# Redesigning a Minibinder Against Hsp15, One Variant at a Time

The target is the ribosome-associated heat shock protein Hsp15 from Sphingomonadales.

Target sequence: MREGGLRLDKLLCYLRFARSRAAARDWIEAGHFRRNGQRIEQAGQCVWVDDILTMPLRSGVLVVRILAIPQRRGSPAEAREHYHVLDPARPLAIAGREDRLPDGRNEQGHAAP

Starting binder, a 67-residue minibinder: HFSAEEKKELKRLRIAVRDKLYFYKEMRERYPGSSIVDAKLAMYERRMPEVEALAERIEREERAAAQ

Structure prediction before any mutation:
Amino acid sequence: MREGGLRLDKLLCYLRFARSRAAARDWIEAGHFRRNGQRIEQAGQCVWVDDILTMPLRSGVLVVRILAIPQRRGSPAEAREHYHVLDPARPLAIAGREDRLPDGRNEQGHAAP
Amino acid sequence: HFSAEEKKELKRLRIAVRDKLYFYKEMRERYPGSSIVDAKLAMYERRMPEVEALAERIEREERAAAQ
């Protein structure tokens, strides 16, 4: 067993995504969660730091990267410190970062490498 | 060149876009005619090739740098 993981049902409760372990279990077992791109159906599936977790919500779907494993159900502000919401619609900064030197642009007028 | 962290960010983005795409494809089957679902699906269908093209560019640059 890999150390440092936490069952998904507990993680959802500690991070305030679910009100109880029973609610978390029903939600997970409906079969629409994914971990690192793989569908999850087991409430006991463990999650580790750096995992990408995809969660169905009423208003859509949320994708987060786990930054730390919570040890308890803390405040909402404390919970938010444990994950980073990924926004796949935003442009990647790396596509233009290295080509935008202070006085230089390439001949095509775009920031391609 | 791309840092190790930038490559990890791309891998995470590819997972996120793919998962969003799968989710909205399923929702369109359940809710045909929803303009909200259609708009979301179209956005991620356009986004996916952009992300894959960036991944291909990174792979080409790594191969060239290894020579």

Every structure and every ranking here is computed, not measured in a binding experiment.

## 1. Can Arg12 and Arg47 both become hydrophobic?

The variant R12V + R47M ranks worse than the parent sequence, which stays unchanged. On helix 1, Arg12 lies against the target's Ile52 and Arg65; Val12 keeps Ile52 and adds Leu86. On helix 2, Arg47 hydrogen-bonds to the backbone of the target's Pro88 and Arg90, whereas Met47 only rests against Pro88 and Ala89. Losing those polar contacts probably costs something, since methionine's side chain cannot replace them, but the two swaps are not separated.

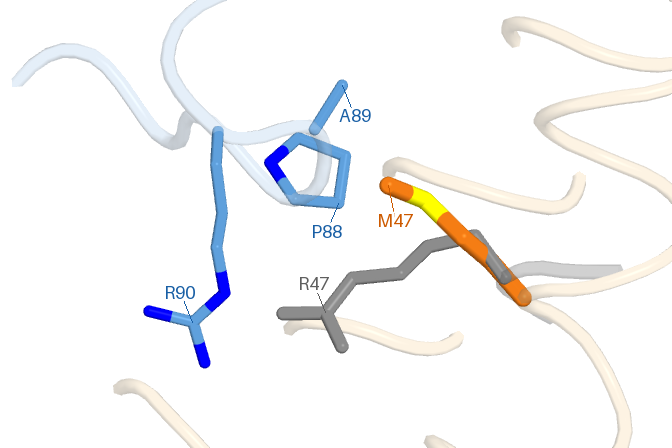
R47M in close-up, with the old side chain in gray, the new one in orange and the target's Pro88, Ala89 and Arg90 in blue. Dashes in these pictures mark polar contacts in a single prediction; the description keeps to bonds found in a majority of the models.

## 2. What if helix 1 trades Leu13, Ile15 and Asp19 for polar or larger residues?

With L13Y + I15N + D19N + L54I, the predicted loss is large, and the parent sequence is kept. In the parent, Leu13 covers the target's Pro88 and Leu92, Ile15 touches Asn36 and Ile52, Asp19 hydrogen-bonds to Thr54 and lies near Arg34, and Leu54 on helix 2 meets Leu92. The model finds no reliable placement for the variant, so its new contacts can't be read. One plausible factor is Asn15, which puts a polar group where a greasy one met Ile52.

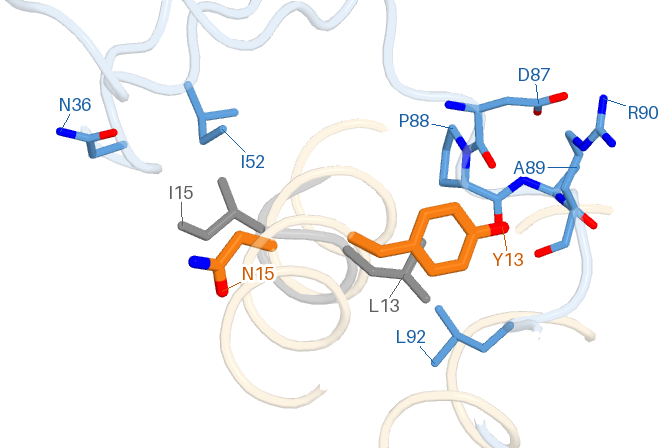
L13Y and I15N in close-up, with the target's Asn36, Ile52, Pro88 and Leu92 among the residues drawn.

## 3. How much side chain does position 13 need?

L13A + Y22R is predicted to bind far more weakly, so neither swap is carried forward. Leu13 touches the target's Pro88 and Leu92, and Tyr22, further along helix 1, lies against Arg34. Again the variant has no trustworthy placement. Alanine is much smaller than leucine, and Arg22 would bring positive charge towards the target's positive Arg34; either could contribute, and the pair can't tell us which.

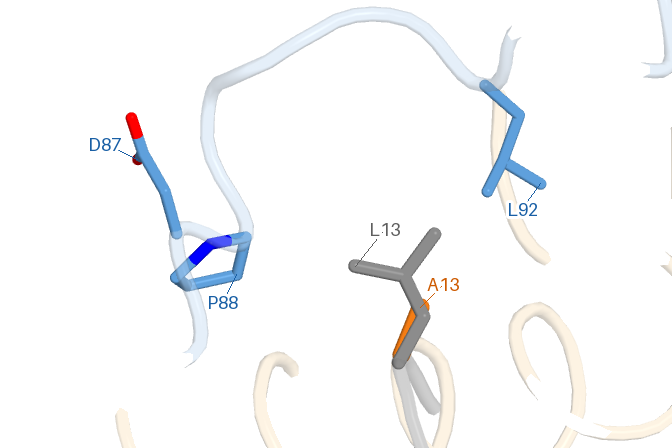
L13A in close-up, with the target's Asp87, Pro88 and Leu92.

## 4. Do bigger aromatics on helix 1 help?

V17F + Y22W ranks worse, and the parent sequence stands. Phe17 keeps Val17's contact with the target's Pro88 and adds Pro91, while Trp22 keeps Arg34 and adds Arg39. Yet the binder settles differently: Ala16 loses Pro88, Met43 loses Ala89, and Arg47 loses its hydrogen bond to the backbone of Pro88. The added bulk may be what disturbs these neighbors.

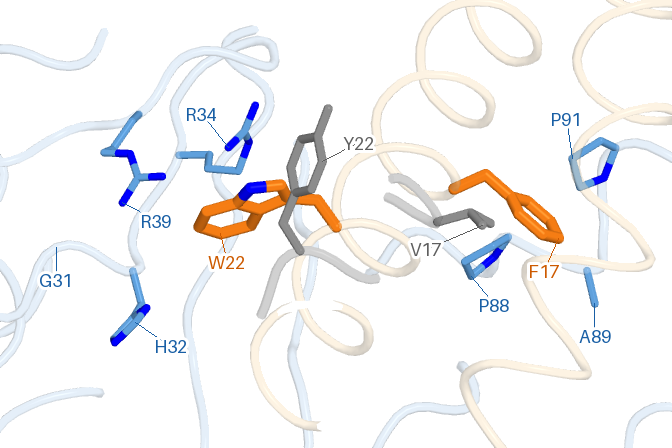
Y22W and V17F in close-up, with the target's Arg34, Arg39, Pro88 and Pro91 among the residues drawn.

## 5. Can position 47 carry a negative charge?

E6D + R47E ranks level with the parent sequence, which is retained. On helix 1, Asp6 still touches the target's Ile94 but gives up Glu6's salt bridge with Arg97, perhaps because its side chain is shorter. Glu47 merely grazes Pro88, without Arg47's hydrogen bonds to the backbone. The binder also shifts, and Leu13 and Ala16 both leave Pro88. The contacts don't explain why the ranking holds despite these losses.

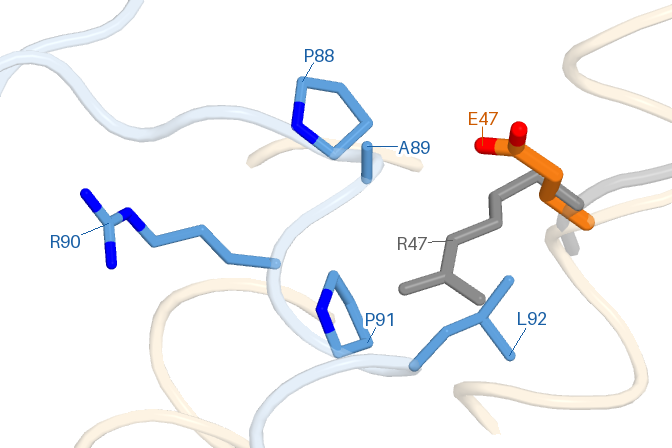
R47E in close-up, with the target's Pro88, Ala89 and Arg90 among the residues drawn.

## 6. Are the Glu26 charge and the Tyr44 hydroxyl needed?

For E26F + Y44F there is no clear predicted change, and the parent sequence remains. Glu26, on helix 1, forms a salt bridge with the target's Arg39; Phe26 lies against His32 instead. On helix 2, Phe44 keeps Tyr44's contact with Pro88 and also reaches Ala89. An aromatic contact may make up for the lost charge pair, though the swaps were made together.

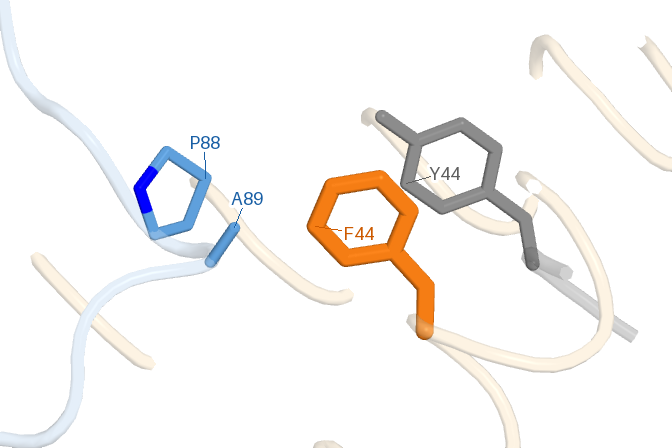
Y44F in close-up, with the target's Pro88 and Ala89.

## 7. What does histidine do at position 13?

L13H + Y44F is predicted to bind more tightly, and both swaps enter the parent sequence. His13 touches the same target residues as Leu13 did, Pro88 and Leu92. Phe44 holds Pro88 and adds Ala89, and nearby Leu10 gains Leu92. Histidine's flat aromatic ring probably suits this proline- and leucine-lined patch while staying partly polar. Still, Y44F is present too, so the gain can't be assigned to His13 alone.

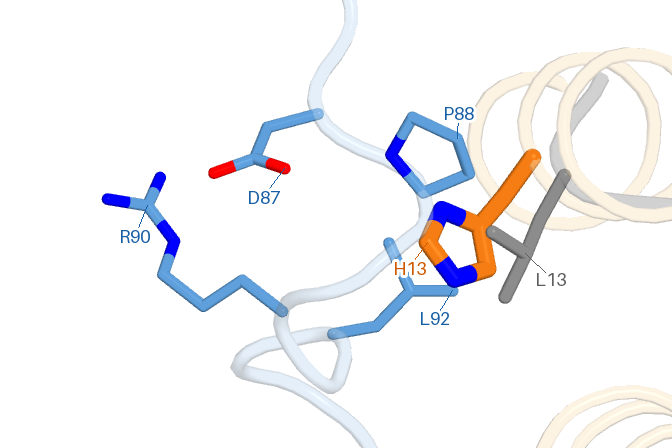
L13H in close-up, with the target's Asp87, Pro88, Arg90 and Leu92.

## 8. Can a positive charge move from position 20 to position 27?

K20A + M27R ranks better than the parent sequence, and both swaps are carried forward. Lys20 hydrogen-bonds to the backbone of the target's Val61 and lies against Val61, Val63 and Pro88; Ala20 keeps only Pro88. Further along helix 1, Met27 has no lasting target contact, but Arg27 hydrogen-bonds to the backbone of Leu57 and Arg58. Those new polar contacts are a likely source of the gain, although the swaps aren't tested apart.

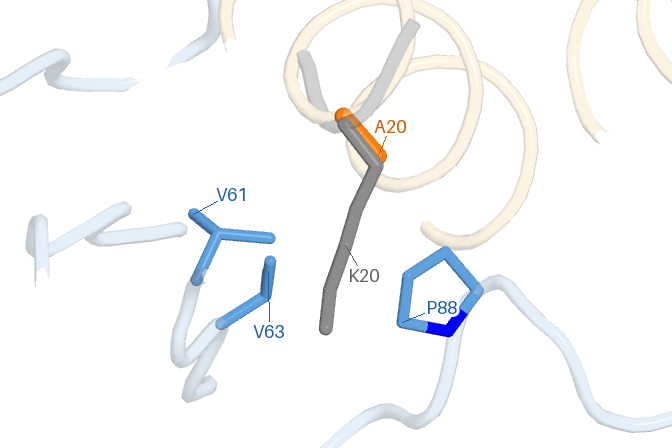
K20A in close-up, with the target's Val61, Val63 and Pro88.

## 9. Can smaller side chains stand in at positions 22 and 47?

Y22L + R47H comes out about even with the parent sequence, which is left as it is. Leu22 still lies against the target's Arg34, as Tyr22 did. Arg47 now hydrogen-bonds to the backbone of Pro88, Ala89 and Arg90; His47 keeps only the bond to Pro88. Retaining part of each contact may be enough here.

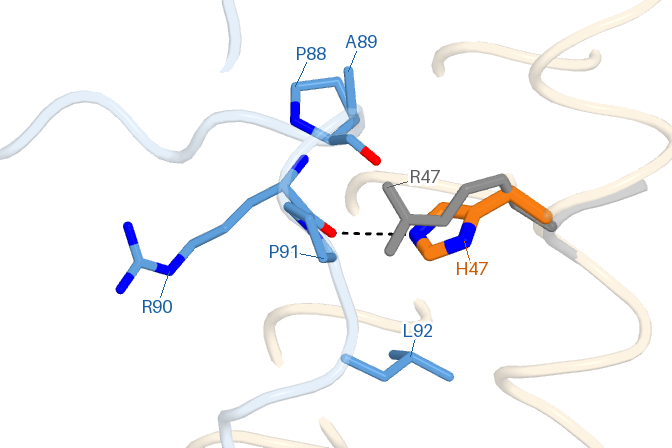
R47H in close-up, with the target's Pro88, Ala89 and Arg90 among the residues drawn.

## 10. Is asparagine a fair substitute for His13?

H13N + R47F is predicted to weaken binding, and the parent sequence is unchanged. His13 rests on the target's Pro88 and Leu92, while Asn13 moves to Pro91 and hydrogen-bonds to its backbone. Phe47 drops Arg47's backbone hydrogen bonds and lies against Leu101. Asparagine lacks histidine's ring, which may leave the greasy patch less well covered, but Phe47 could equally be responsible.

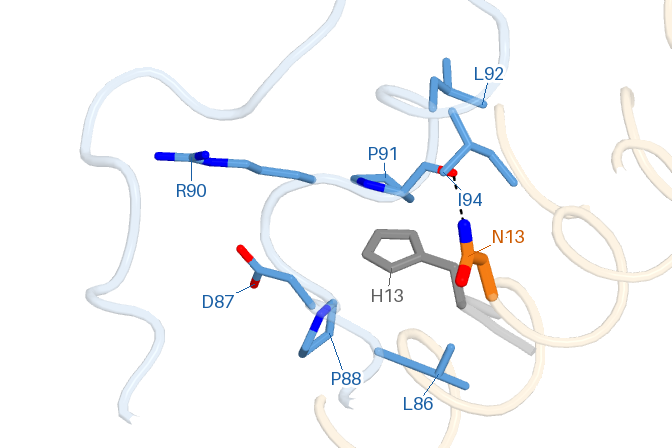
H13N in close-up, with the target's Pro88, Pro91 and Leu92 among the residues drawn.

## 11. Is there room for tryptophan at position 16?

R12Y + A16W ranks far worse, so the parent sequence stays. Tyr12 still meets the target's Ile52 and Arg65. Trp16 touches more than Ala16 did, adding Leu86 and Asp87 to Val63 and Pro88. Meanwhile His13 loses Pro88 and Phe2 loses Ile94. Tryptophan is far larger than alanine, so crowding is a reasonable suspicion, with R12Y as a possible partner in the loss.

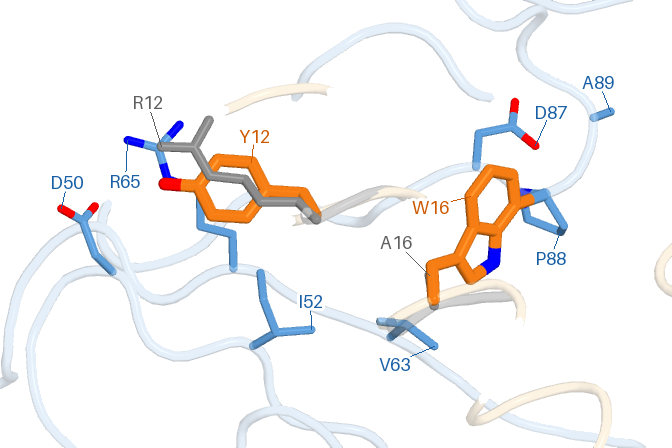
A16W and R12Y in close-up, with the target's Ile52, Val63, Arg65 and Pro88 among the residues drawn.

## 12. What if four contact residues become smaller or less charged?

F2S + E26N + R27H + F44I gives a predicted loss, and none of the swaps is kept. Ser2 abandons Phe2's contacts with the target's Ile94 and Arg97. Asn26 loses both the hydrogen bond to His32 and the salt bridge with Arg39. His27 keeps a hydrogen bond to the backbone of Arg58 but not Leu57, while Ile44 retains Pro88 and Ala89. Neutral Asn26 cannot pair with Arg39 as a charged glutamate does, which is one possible cause among four.

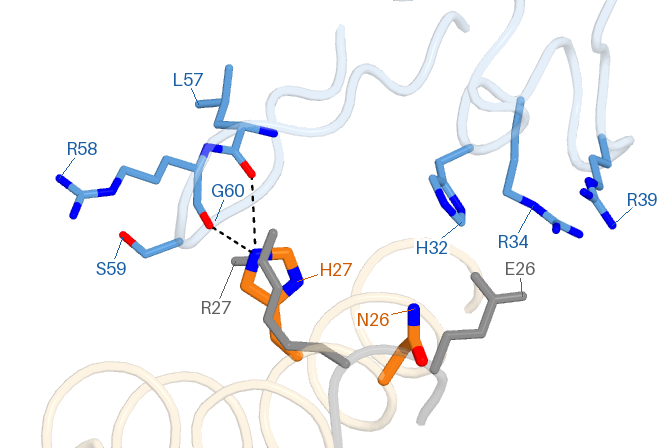
R27H and E26N in close-up, with the target's His32, Arg39, Leu57 and Arg58 among the residues drawn.

## 13. Will lysine do the work of Arg27?

F23T + R27K + R30N + R47Q is predicted to bind about as well as the parent sequence, which is kept. Lys27 preserves the hydrogen bonds to the backbone of the target's Leu57 and Arg58, as its matching positive charge might suggest. Thr23 holds only Val61, where Phe23 also met Pro56 and Gly60. Asn30 loses a slight touch on His32, and Gln47 only brushes Pro88 and Ala89.

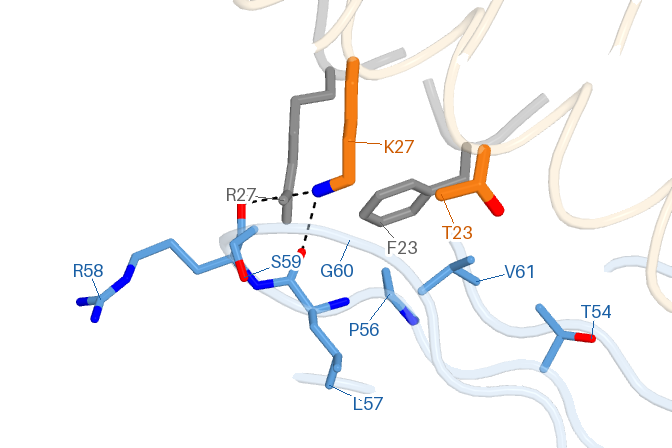
R27K and F23T in close-up, with the target's Pro56, Leu57, Arg58 and Val61 among the residues drawn.

## 14. Can tyrosine replace the charge of Asp19?

R12Q + D19Y ranks worse, leaving the parent sequence in place. Tyr19 gathers more contacts, including the target's His32, Met55 and Val61, and keeps Arg34 and Thr54, but loses the hydrogen bond to Thr54. Gln12 keeps Ile52 and drops Arg65. Elsewhere, Glu6 and Glu26 lose their salt bridges with Arg97 and Arg39. Tyrosine also removes a negative charge beside the positive Arg34, a plausible cost.

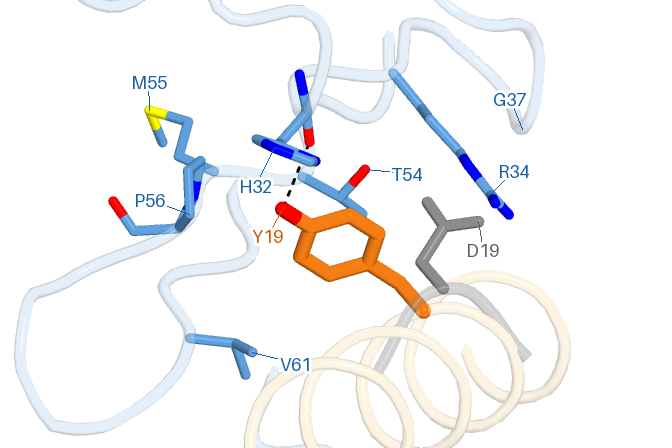
D19Y in close-up, with the target's His32, Arg34, Thr54 and Val61 among the residues drawn.

## 15. Would plain aliphatic side chains serve as well?

H13L + V17L + R27M + F44V is predicted to bind far more weakly, and the parent sequence is retained. Leu13 holds the target's Leu92 but not Pro88, while Leu17 stays on Pro88. Met27 loses Arg27's backbone hydrogen bonds and only skims Arg58. Val44 no longer reaches Pro88 or Ala89, perhaps because it is much smaller than phenylalanine. The individual costs remain unknown.

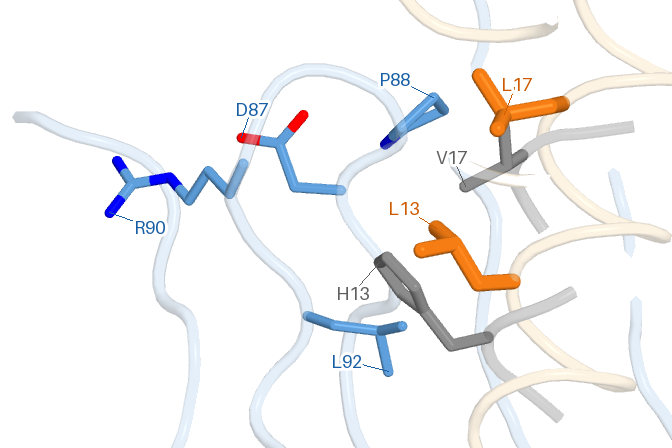
H13L and V17L in close-up, with the target's Asp87, Pro88, Arg90 and Leu92.

## 16. What do larger aromatics at positions 24 and 43 do?

Y24W + M43F + V51A + L54V is predicted to strengthen binding, and all four swaps join the parent sequence. Trp24, on helix 1, lies firmly against the target's Ser59 and Gly60, which Tyr24 only grazed. On helix 2, Phe43 keeps Met43's contact with Ala89. Position 51 has no lasting target contact before or after, and Val54 trades Ile94 for a light touch on Ala95. Tryptophan's larger aromatic surface may help, but the gain belongs to the set.

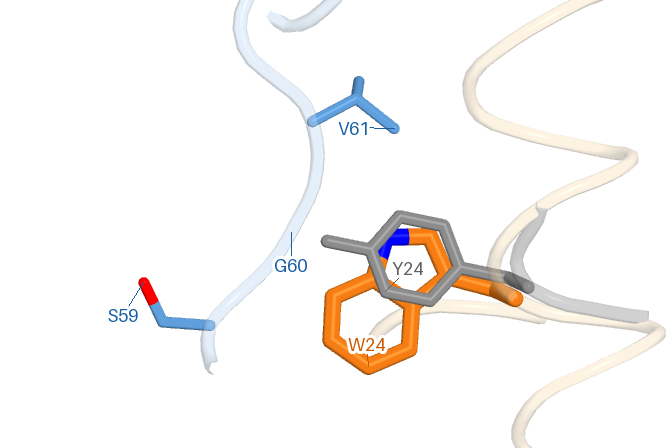
Y24W in close-up, with the target's Ser59, Gly60 and Val61.

## 17. Can Leu10 and Glu26 change without harm?

L10M + E26Y ranks on a par with the parent sequence, so neither swap is adopted. Met10 keeps the target's Leu92 but loses Ile94 and Ala95. Tyr26 lies against His32, giving up the hydrogen bond to it and the salt bridge with Arg39. The binder shifts, and Asp19 gains a salt bridge with Arg34 while Glu6 loses its own with Arg97. These exchanges may roughly cancel.

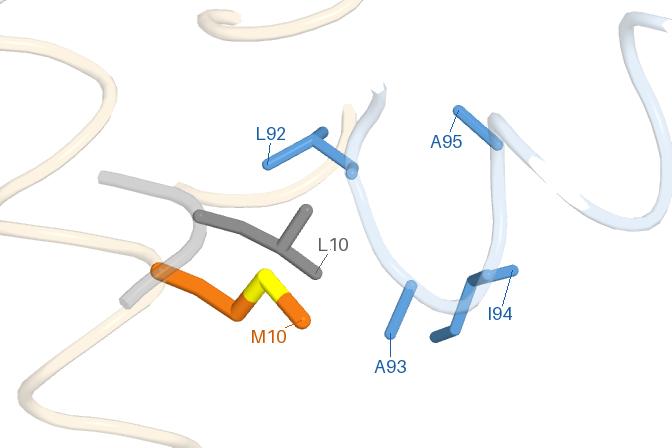
L10M in close-up, with the target's Leu92, Ala93, Ile94 and Ala95.

## The final sequence

The best design is the parent sequence from the sixteenth variant, carrying L13H, K20A, Y24W, M27R, M43F, Y44F, V51A and L54V. It ranks far better than the starting binder, as a prediction.

Final binder: HFSAEEKKELKRHRIAVRDALYFWKERRERYPGSSIVDAKLAFFERRMPEAEAVAERIEREERAAAQ

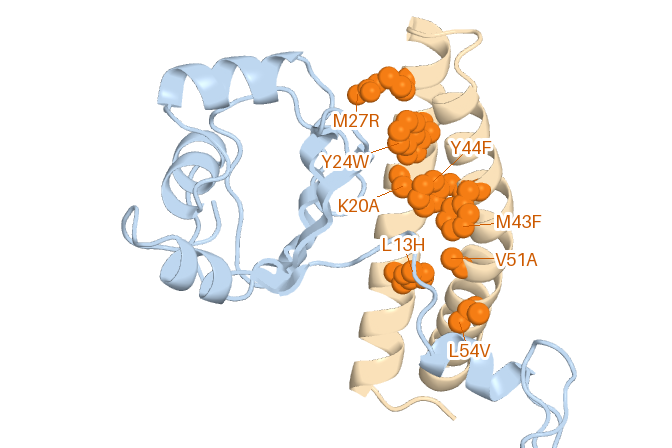
The whole final complex, with the target in pale blue, the binder in pale orange and the side chains that differ from the start as orange spheres.

## What this target wants from a binder

The predictions favor a helix 1 that covers the target's Pro88 and Leu92, helped by aromatics on helix 2. At position 13, histidine appears in the improved sequence, while tyrosine, alanine, asparagine and leucine all appear in weaker variants. At 44, phenylalanine or tyrosine is the safer choice; isoleucine and valine occur only in losing sets. Small residues look best at 16 and 17, where every larger swap tried came with a loss.

Around the target's strands, the predictions favor a positive side chain at 27, arginine or lysine, to hydrogen-bond to the backbone of Leu57 and Arg58. They also favor keeping Asp19 near Arg34, and Trp24 against Ser59 and Gly60. Arg12 is worth keeping despite sitting near the target's Arg65, since valine, tyrosine and glutamine there all accompany losses.

Some positions look forgiving. Position 47 accepts glutamate, histidine or glutamine without a clear change, though methionine and phenylalanine come with losses. Position 26 tolerates phenylalanine or tyrosine, whereas asparagine falls in a losing set. Because every variant combines swaps, these are leanings to test one at a time, not settled rules.